The starting design was a 125-residue nanobody that lay across a helix and the adjoining acidic loop of its target, a carrier domain-containing protein from Thermobifida, possibly represented here by a single domain. All structures and binding outcomes described here were computed, not measured.

Target sequence: MALMNQIETLSAEILPLVAEKCEVPDEVALDTAFDSLDLDSLALVELSVQLTKKFGVEVTDDELFTAGSVARVAELLATKGAHS

Starting design: QVQLVESGGGVVQPGRSLRLSCAASGSISSIRLMGWYRQAPGKQRELVASILTDDGSTNYADSVKGRFTISRDNSKNTMYLQMNSLKPEDTAVYYCYAGTLVRSSSSGLLFVRYWGQGTQVTVSS

Residues are numbered sequentially along each chain, not by an antibody scheme. In the binder's CDR3, Leu101, Leu109 and Phe111 covered a nonpolar patch formed by target Ala12, Leu15, Pro16, Ala19 and Leu30, while Arg113 hydrogen-bonded to the target backbone. CDR1 and CDR2 met the helix around target Pro16, Leu17 and Glu20, and framework residues Tyr37 and Trp115 reached the acidic loop.

The first variant, p.Leu33Ile/p.Arg103His, changed a CDR1 leucine touching target Ala19 and Glu20 and a CDR3 arginine paired with target Glu8. Compared with the starting design, it produced about equivalent predicted binding and was not kept. Ile33 touched target Pro16 and Glu20, and His103 found no steady partner. The salt bridge may have been dispensable, or its loss offset elsewhere.

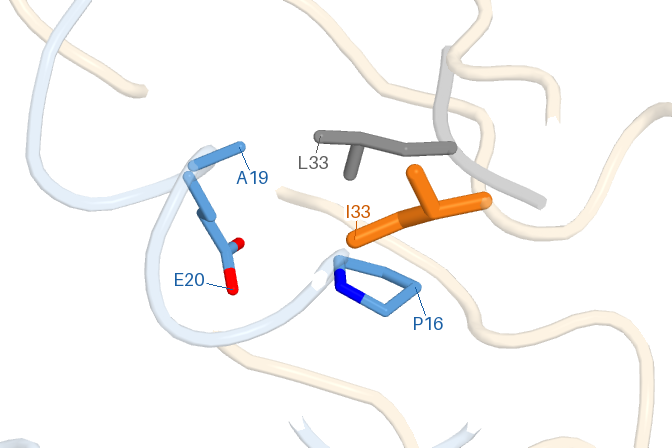
Substitution p.Leu33Ile beside target Pro16, Ala19 and Glu20, with the old side chain gray, the new orange and the target blue. Only one of the repeated predictions is pictured each time, with dashes for its possible hydrogen bonds; the text goes by what most predictions agree on, which may be fewer bonds.

In CDR3, p.Val112Thr altered a valine resting against target Glu27. The prediction was a better binder, which became the best design so far. Thr112 kept that contact, while binder Leu109 gained target Ser11 and binder Leu110 gained target Glu27. Threonine has valine's branched shape but carries a hydroxyl, which probably suited the acidic neighbor better.

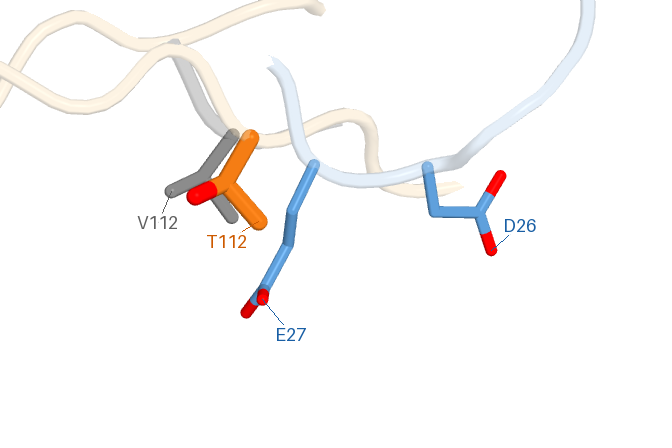
Substitution p.Val112Thr beside target Asp26 and Glu27.

Variant p.Ser50Asn/p.Arg113Trp replaced a CDR2 serine hydrogen-bonded to target Glu20 and the arginine bonded to the backbone of target Ala19, Cys22, Glu23, Pro25 and Asp26. It was dropped, being predicted to bind far worse. Asn50 only grazed Glu20, and Trp113 lay against the loop, bonding only to the Asp26 backbone. Losing arginine's hydrogen bonds was a plausible cause, although the substitutions were not separated.

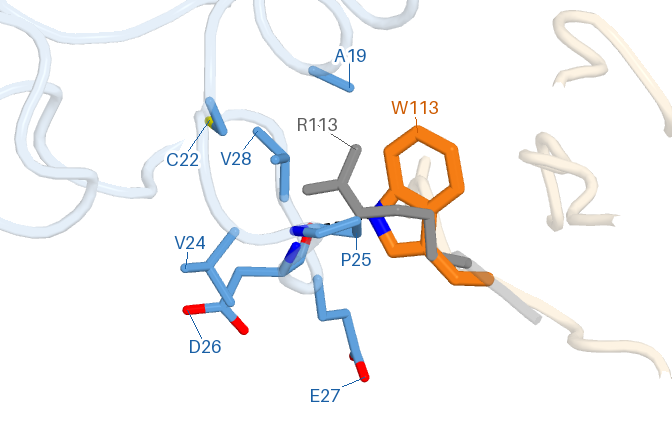
Substitution p.Arg113Trp with target Ala19, Cys22, Pro25 and Asp26.

In p.Ser50Asn/p.Leu109Phe, the same change beside target Glu20 accompanied replacement of a leucine touching target Ser11, Ala12, Leu15 and Leu30. By the model's reckoning, this was a stronger binder than the best design so far, and both substitutions were carried forward. Asn50 rested against Glu20, and Phe109 spanned target Glu8, Ala12 and Leu30, where a broad ring may have fitted more closely.

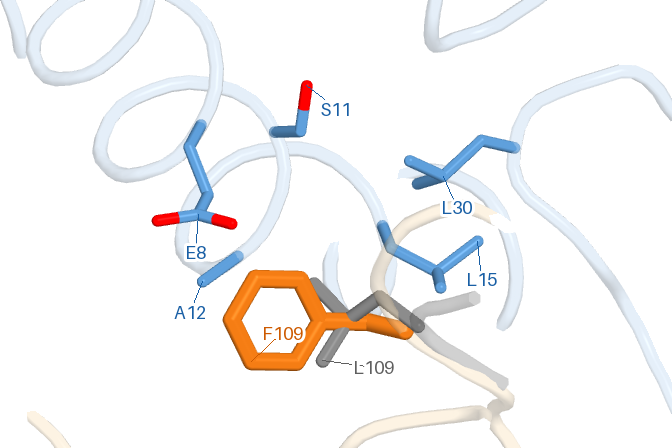
Substitution p.Leu109Phe among target Glu8, Ser11, Ala12, Leu15 and Leu30.

Variant p.Leu52Glu/p.Phe111Trp altered a CDR2 leucine on target Leu17 and the phenylalanine covering target Leu15, Pro16 and Ala19. This binder was predicted to stick less well than the best design so far. Trp111 kept those contacts and added a hydrogen bond to target Glu20, but Glu52 had no steady partner, and binder Asp54 lost its salt bridge to target Lys54. Either the new charge or the larger ring could have been responsible.

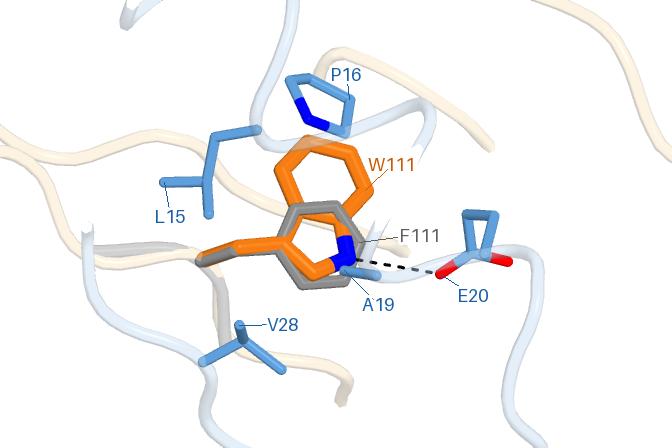
Substitution p.Phe111Trp with target Leu15, Pro16, Ala19, Glu20 and Val28.

The reversion p.Phe109Leu removed the ring lying on target Glu8, Ala12 and Leu30. It produced looser predicted binding than the best design so far. Leucine reached the same residues and target Ser11 too, so phenylalanine's advantage, now isolated, presumably lay in the quality of its packing.

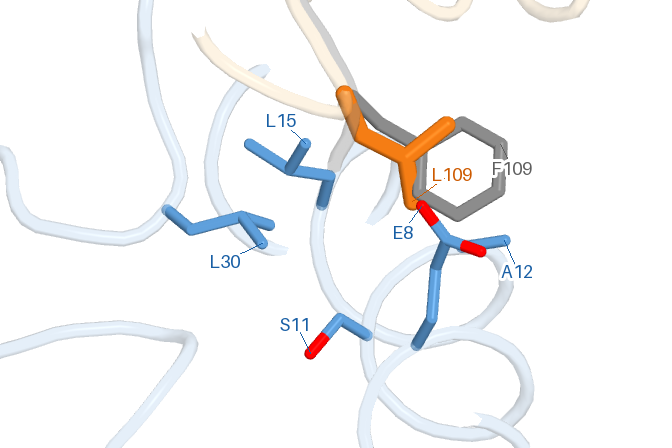
Substitution p.Phe109Leu among target Glu8, Ser11, Ala12 and Leu30.

Variant p.Phe109Leu/p.Leu110Ser combined that reversion with replacement of a leucine touching target Glu27 and Ala29. The computed result was a far worse binder. Ser110 kept both neighbors and hydrogen-bonded to Glu27, but binder Arg45, Asn50 and Leu52 lost contacts. Since the reversion alone cost less, the serine's hydrogen bond apparently did not make up for leucine's nonpolar bulk.

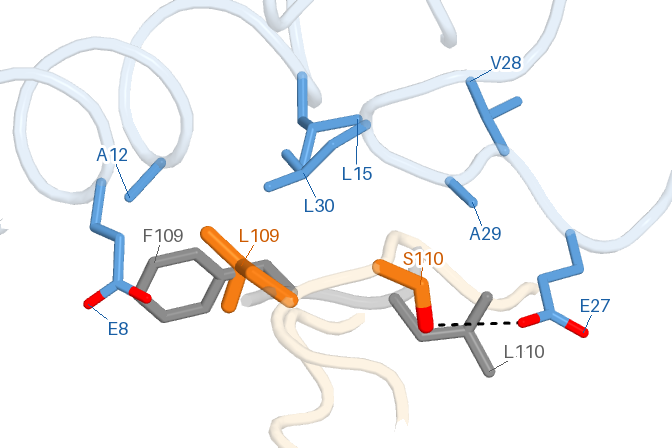
Substitutions p.Phe109Leu/p.Leu110Ser with target Ala12, Glu27, Ala29 and Leu30.

Substitution p.Leu101Pro changed the CDR3 leucine covering target Ala12 and Leu15. The variant was discarded, with far worse predicted binding. Pro101 touched target Pro16 instead, and binder Arg113 lost its bond to target Ala19. Proline probably both uncovered part of the patch and constrained the CDR3 backbone.

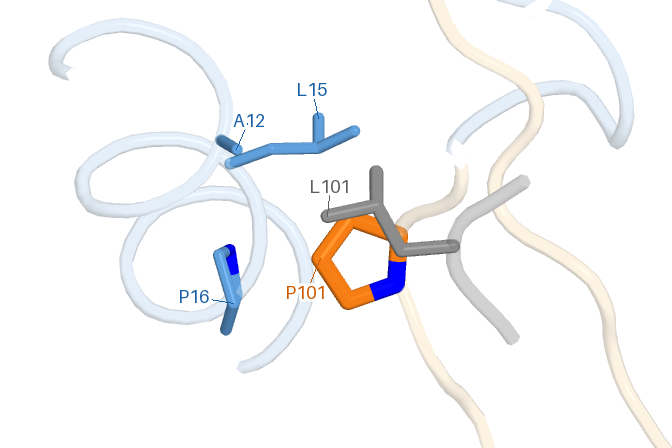
Substitution p.Leu101Pro beside target Ala12, Leu15 and Pro16.

Substitution p.Arg113Ile changed only the arginine that held the target backbone between Ala19 and Asp26. The model rated it a far weaker binder than the best design so far. Ile113 merely touched Asp26, and framework Arg45 and Trp115 lost target Glu23. An isoleucine side chain cannot donate hydrogen bonds, which suggested that arginine's guanidinium group had anchored this loop.

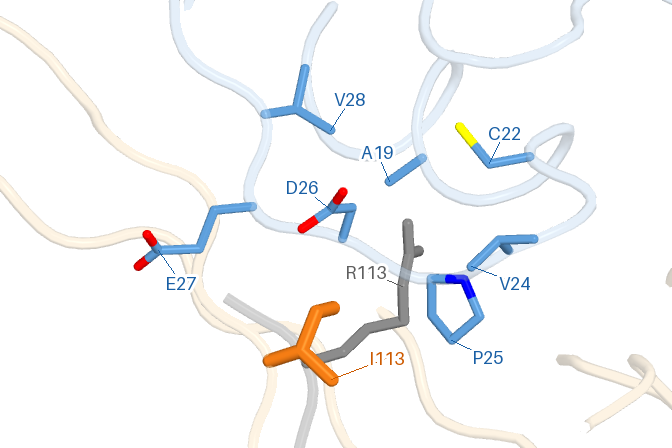
Substitution p.Arg113Ile with target Ala19, Cys22, Pro25 and Asp26.

In CDR1, p.Arg32Gly removed a side chain lying against target Pro16. The resulting binder was expected to stick far worse than the best design so far. Gly32 made no lasting contact, and binder Tyr37, Arg45 and Asn50 also lost theirs, perhaps because a more flexible CDR1 changed how the nanobody sat.

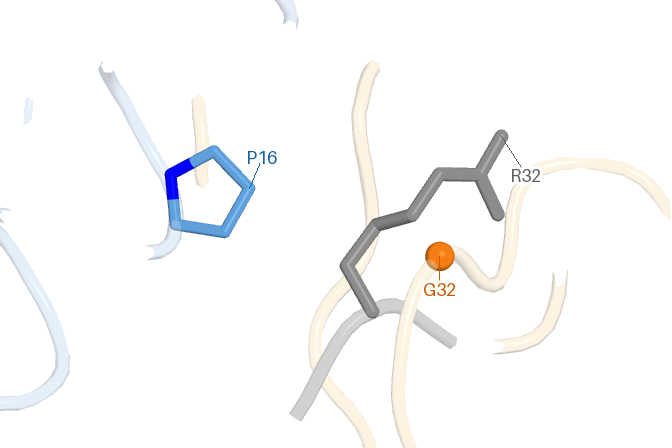
Substitution p.Arg32Gly beside target Pro16.

Substitution p.Leu52Tyr enlarged the residue resting on target Leu17. Compared with the best design so far, it produced far looser modelled binding. Tyr52 still touched Leu17, but binder Arg32, Asn50 and Asp54 lost their partners, as though the ring had pushed its neighbors away from the target.

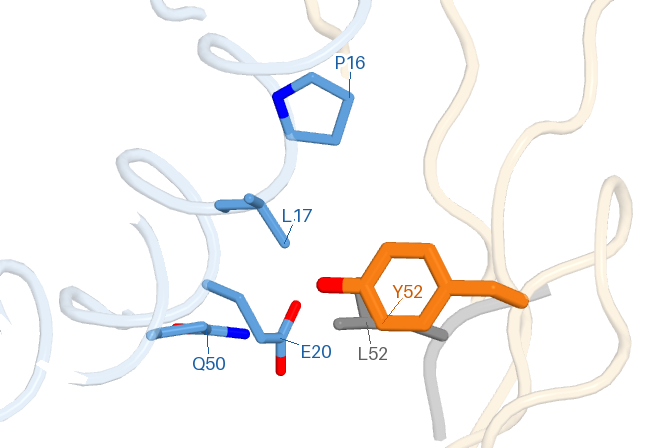
Substitution p.Leu52Tyr with target Pro16, Leu17, Glu20 and Gln50.

Variant p.Asp54Tyr/p.Leu101Tyr replaced the aspartate paired with target Lys54 and the leucine on target Ala12 and Leu15. The prediction was a far worse binder. It could not be placed reliably on the target, so a lost charge pair and crowding at the helix remained conjectures.

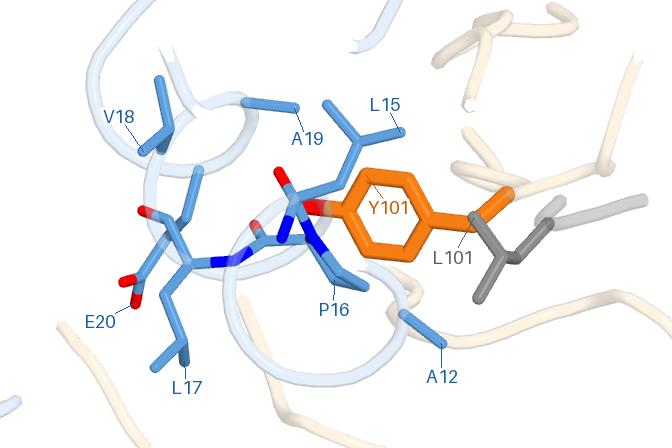
Substitution p.Leu101Tyr, laid onto the earlier design's pose, with target Ala12 and Leu15 to Glu20.

Variant p.Phe109Asn/p.Arg113Gln put amides in place of the ring on target Glu8, Ala12 and Leu30 and the arginine along the target loop. It was rejected, being computed to bind far worse. No trustworthy arrangement emerged from which to read contacts, although both positions had already proved sensitive individually.

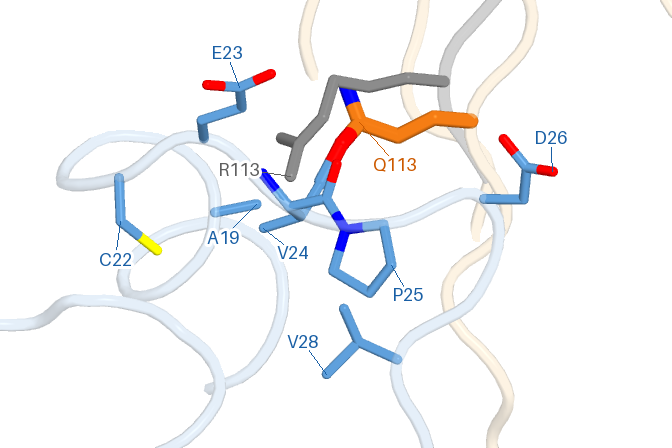
Substitution p.Arg113Gln with target Ala19, Cys22, Glu23 and Asp26.

In p.Leu33Phe/p.Thr112Ser, the outgoing residues touched target Glu20 and Glu27, respectively. By the model's reckoning, the variant was far weaker than the best design so far. Phe33 spread over target Pro16, Ala19 and Glu20, Ser112 only brushed target Asp26 and Glu27, and binder Leu52 left target Leu17. Added bulk at one position and a missing methyl at the other may both have contributed.

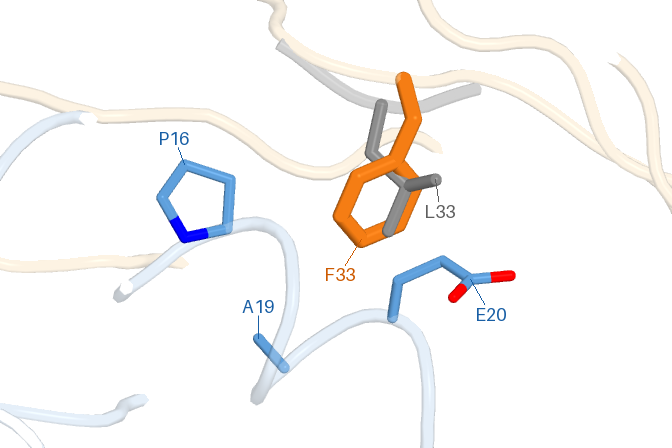
Substitution p.Leu33Phe beside target Pro16, Ala19 and Glu20.

Variant p.Arg32Gln/p.Leu33Phe altered adjacent residues on target Pro16 and Glu20. The binder bearing it was predicted to hold less well than the best design so far. Both new residues touched Pro16, and Phe33 kept Glu20, but binder Asn50, Leu52 and Asp54 lost their contacts. Both Phe33 variants thus disengaged Leu52, hinting that the ring interfered with CDR2, though it was never tested alone.

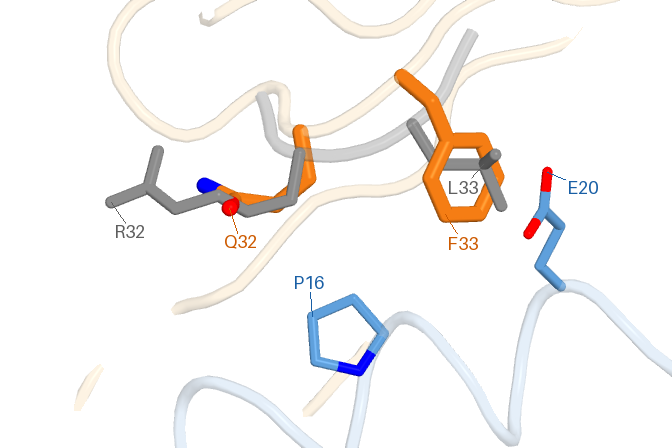
Substitutions p.Arg32Gln/p.Leu33Phe beside target Pro16 and Glu20.

Substitution p.Asn50Arg put a positive charge where asparagine had rested against target Glu20. It produced far looser predicted binding than the best design so far. Arg50 formed a salt bridge with Glu20, but binder Leu33 and Leu52 lost their hold on the helix, suggesting that the long side chain fitted only at their expense.

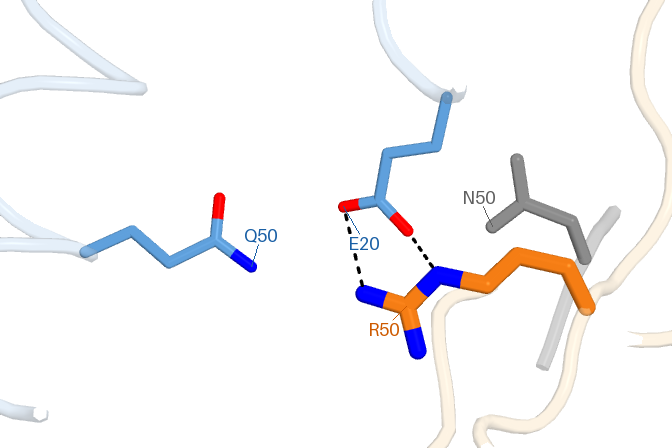
Substitution p.Asn50Arg with target Glu20 and Gln50.

Substitution p.Phe109Tyr added a hydroxyl to the ring on target Glu8, Ala12 and Leu30. Predicted binding was essentially unchanged, and phenylalanine stayed. Tyr109 kept Glu8 and Ala12 but not Leu30, implying that an aromatic ring against the helix mattered more than that loop contact.

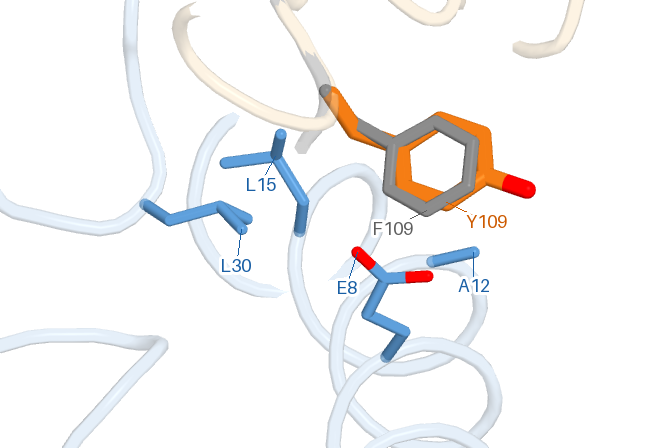
Substitution p.Phe109Tyr among target Glu8, Ala12, Leu15 and Leu30.

Variant p.Asn50Gly/p.Phe109Leu removed the side chain on target Glu20 and the ring on target Glu8, Ala12 and Leu30. It was dropped, with far worse computed binding. Gly50 scarcely reached Glu20, and Leu109 touched target Ser11, Ala12 and Leu30. The loss exceeded that of p.Phe109Leu alone, so glycine probably cost packing or rigidity in CDR2.

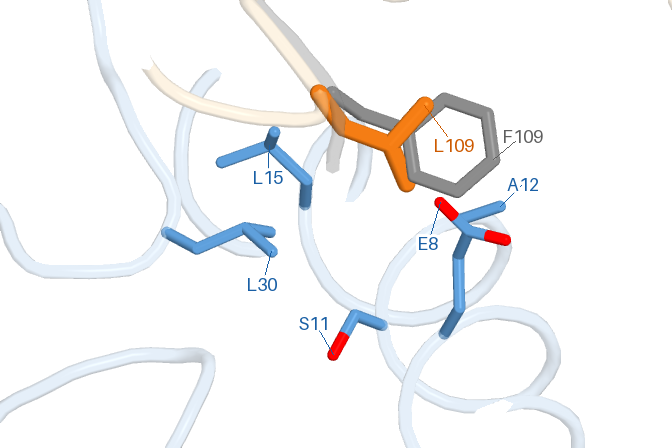
Substitution p.Phe109Leu with target Glu8, Ser11, Ala12, Leu15 and Leu30.

Variant p.Asn59Asp/p.Thr112Arg changed a CDR2 asparagine at the fringe of target Glu20 and the threonine on target Glu27. The model judged it a far weaker binder than the best design so far. Arg112 formed a salt bridge with Glu27, while binder Arg45 and Trp115 lost target Glu23. The arginine may have disturbed the fit along the loop, or Asp59 may have repelled Glu20.

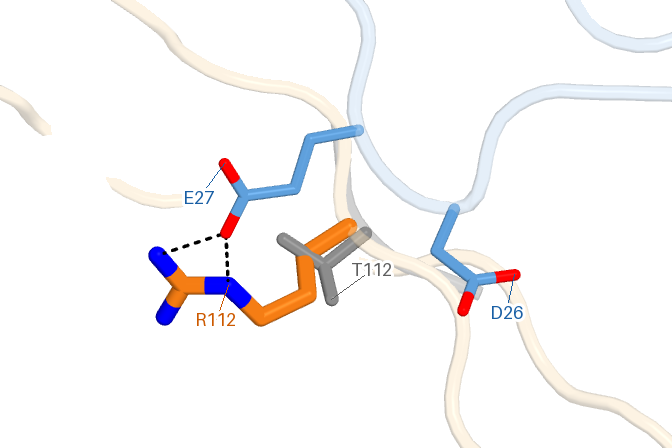
Substitution p.Thr112Arg beside target Asp26 and Glu27.

The best design overall was p.Ser50Asn/p.Leu109Phe/p.Val112Thr, which had a confidently modelled interface and was predicted to bind far better than the starting design.

Final design: QVQLVESGGGVVQPGRSLRLSCAASGSISSIRLMGWYRQAPGKQRELVANILTDDGSTNYADSVKGRFTISRDNSKNTMYLQMNSLKPEDTAVYYCYAGTLVRSSSSGFLFTRYWGQGTQVTVSS

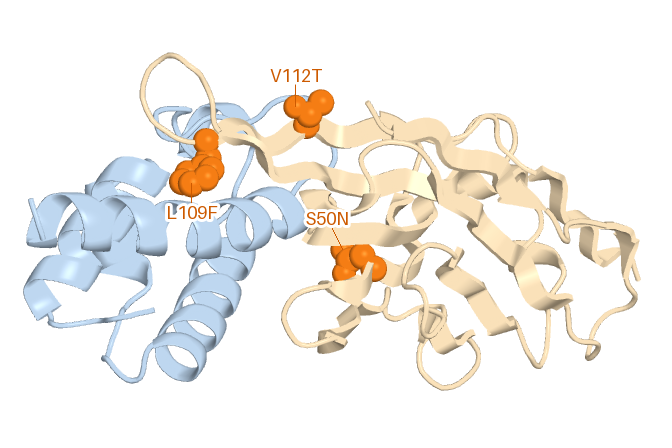
The final complex, with the target pale blue, the binder pale orange and the side chains of binder Asn50, Phe109 and Thr112 as orange spheres.

Taken together, the predictions favored a binder that covered the target helix with nonpolar side chains and hydrogen-bonded to the backbone of the following loop. In CDR3 this meant leucine at 101 and 110, phenylalanine or tyrosine at 109, the retained Phe111, threonine at 112 and arginine at 113, where every variant with a replacement fared far worse. Framework Tyr37, Arg45 and Trp115 supported these around target Glu23. In CDR1 and CDR2, the predictions favored keeping Arg32 on target Pro16 and Asp54 opposite target Lys54, with moderately sized residues at 33, 50 and 52.

The predictions disfavored variants with large side chains at binder positions 33, 50 or 52, glycine at 32 or 50, or proline at 101. Although the site was acidic, variants that added salt bridges to target Glu20 or Glu27 lost contacts elsewhere and were predicted to bind worse. The computed gains came from modest changes to residues already in contact with the target.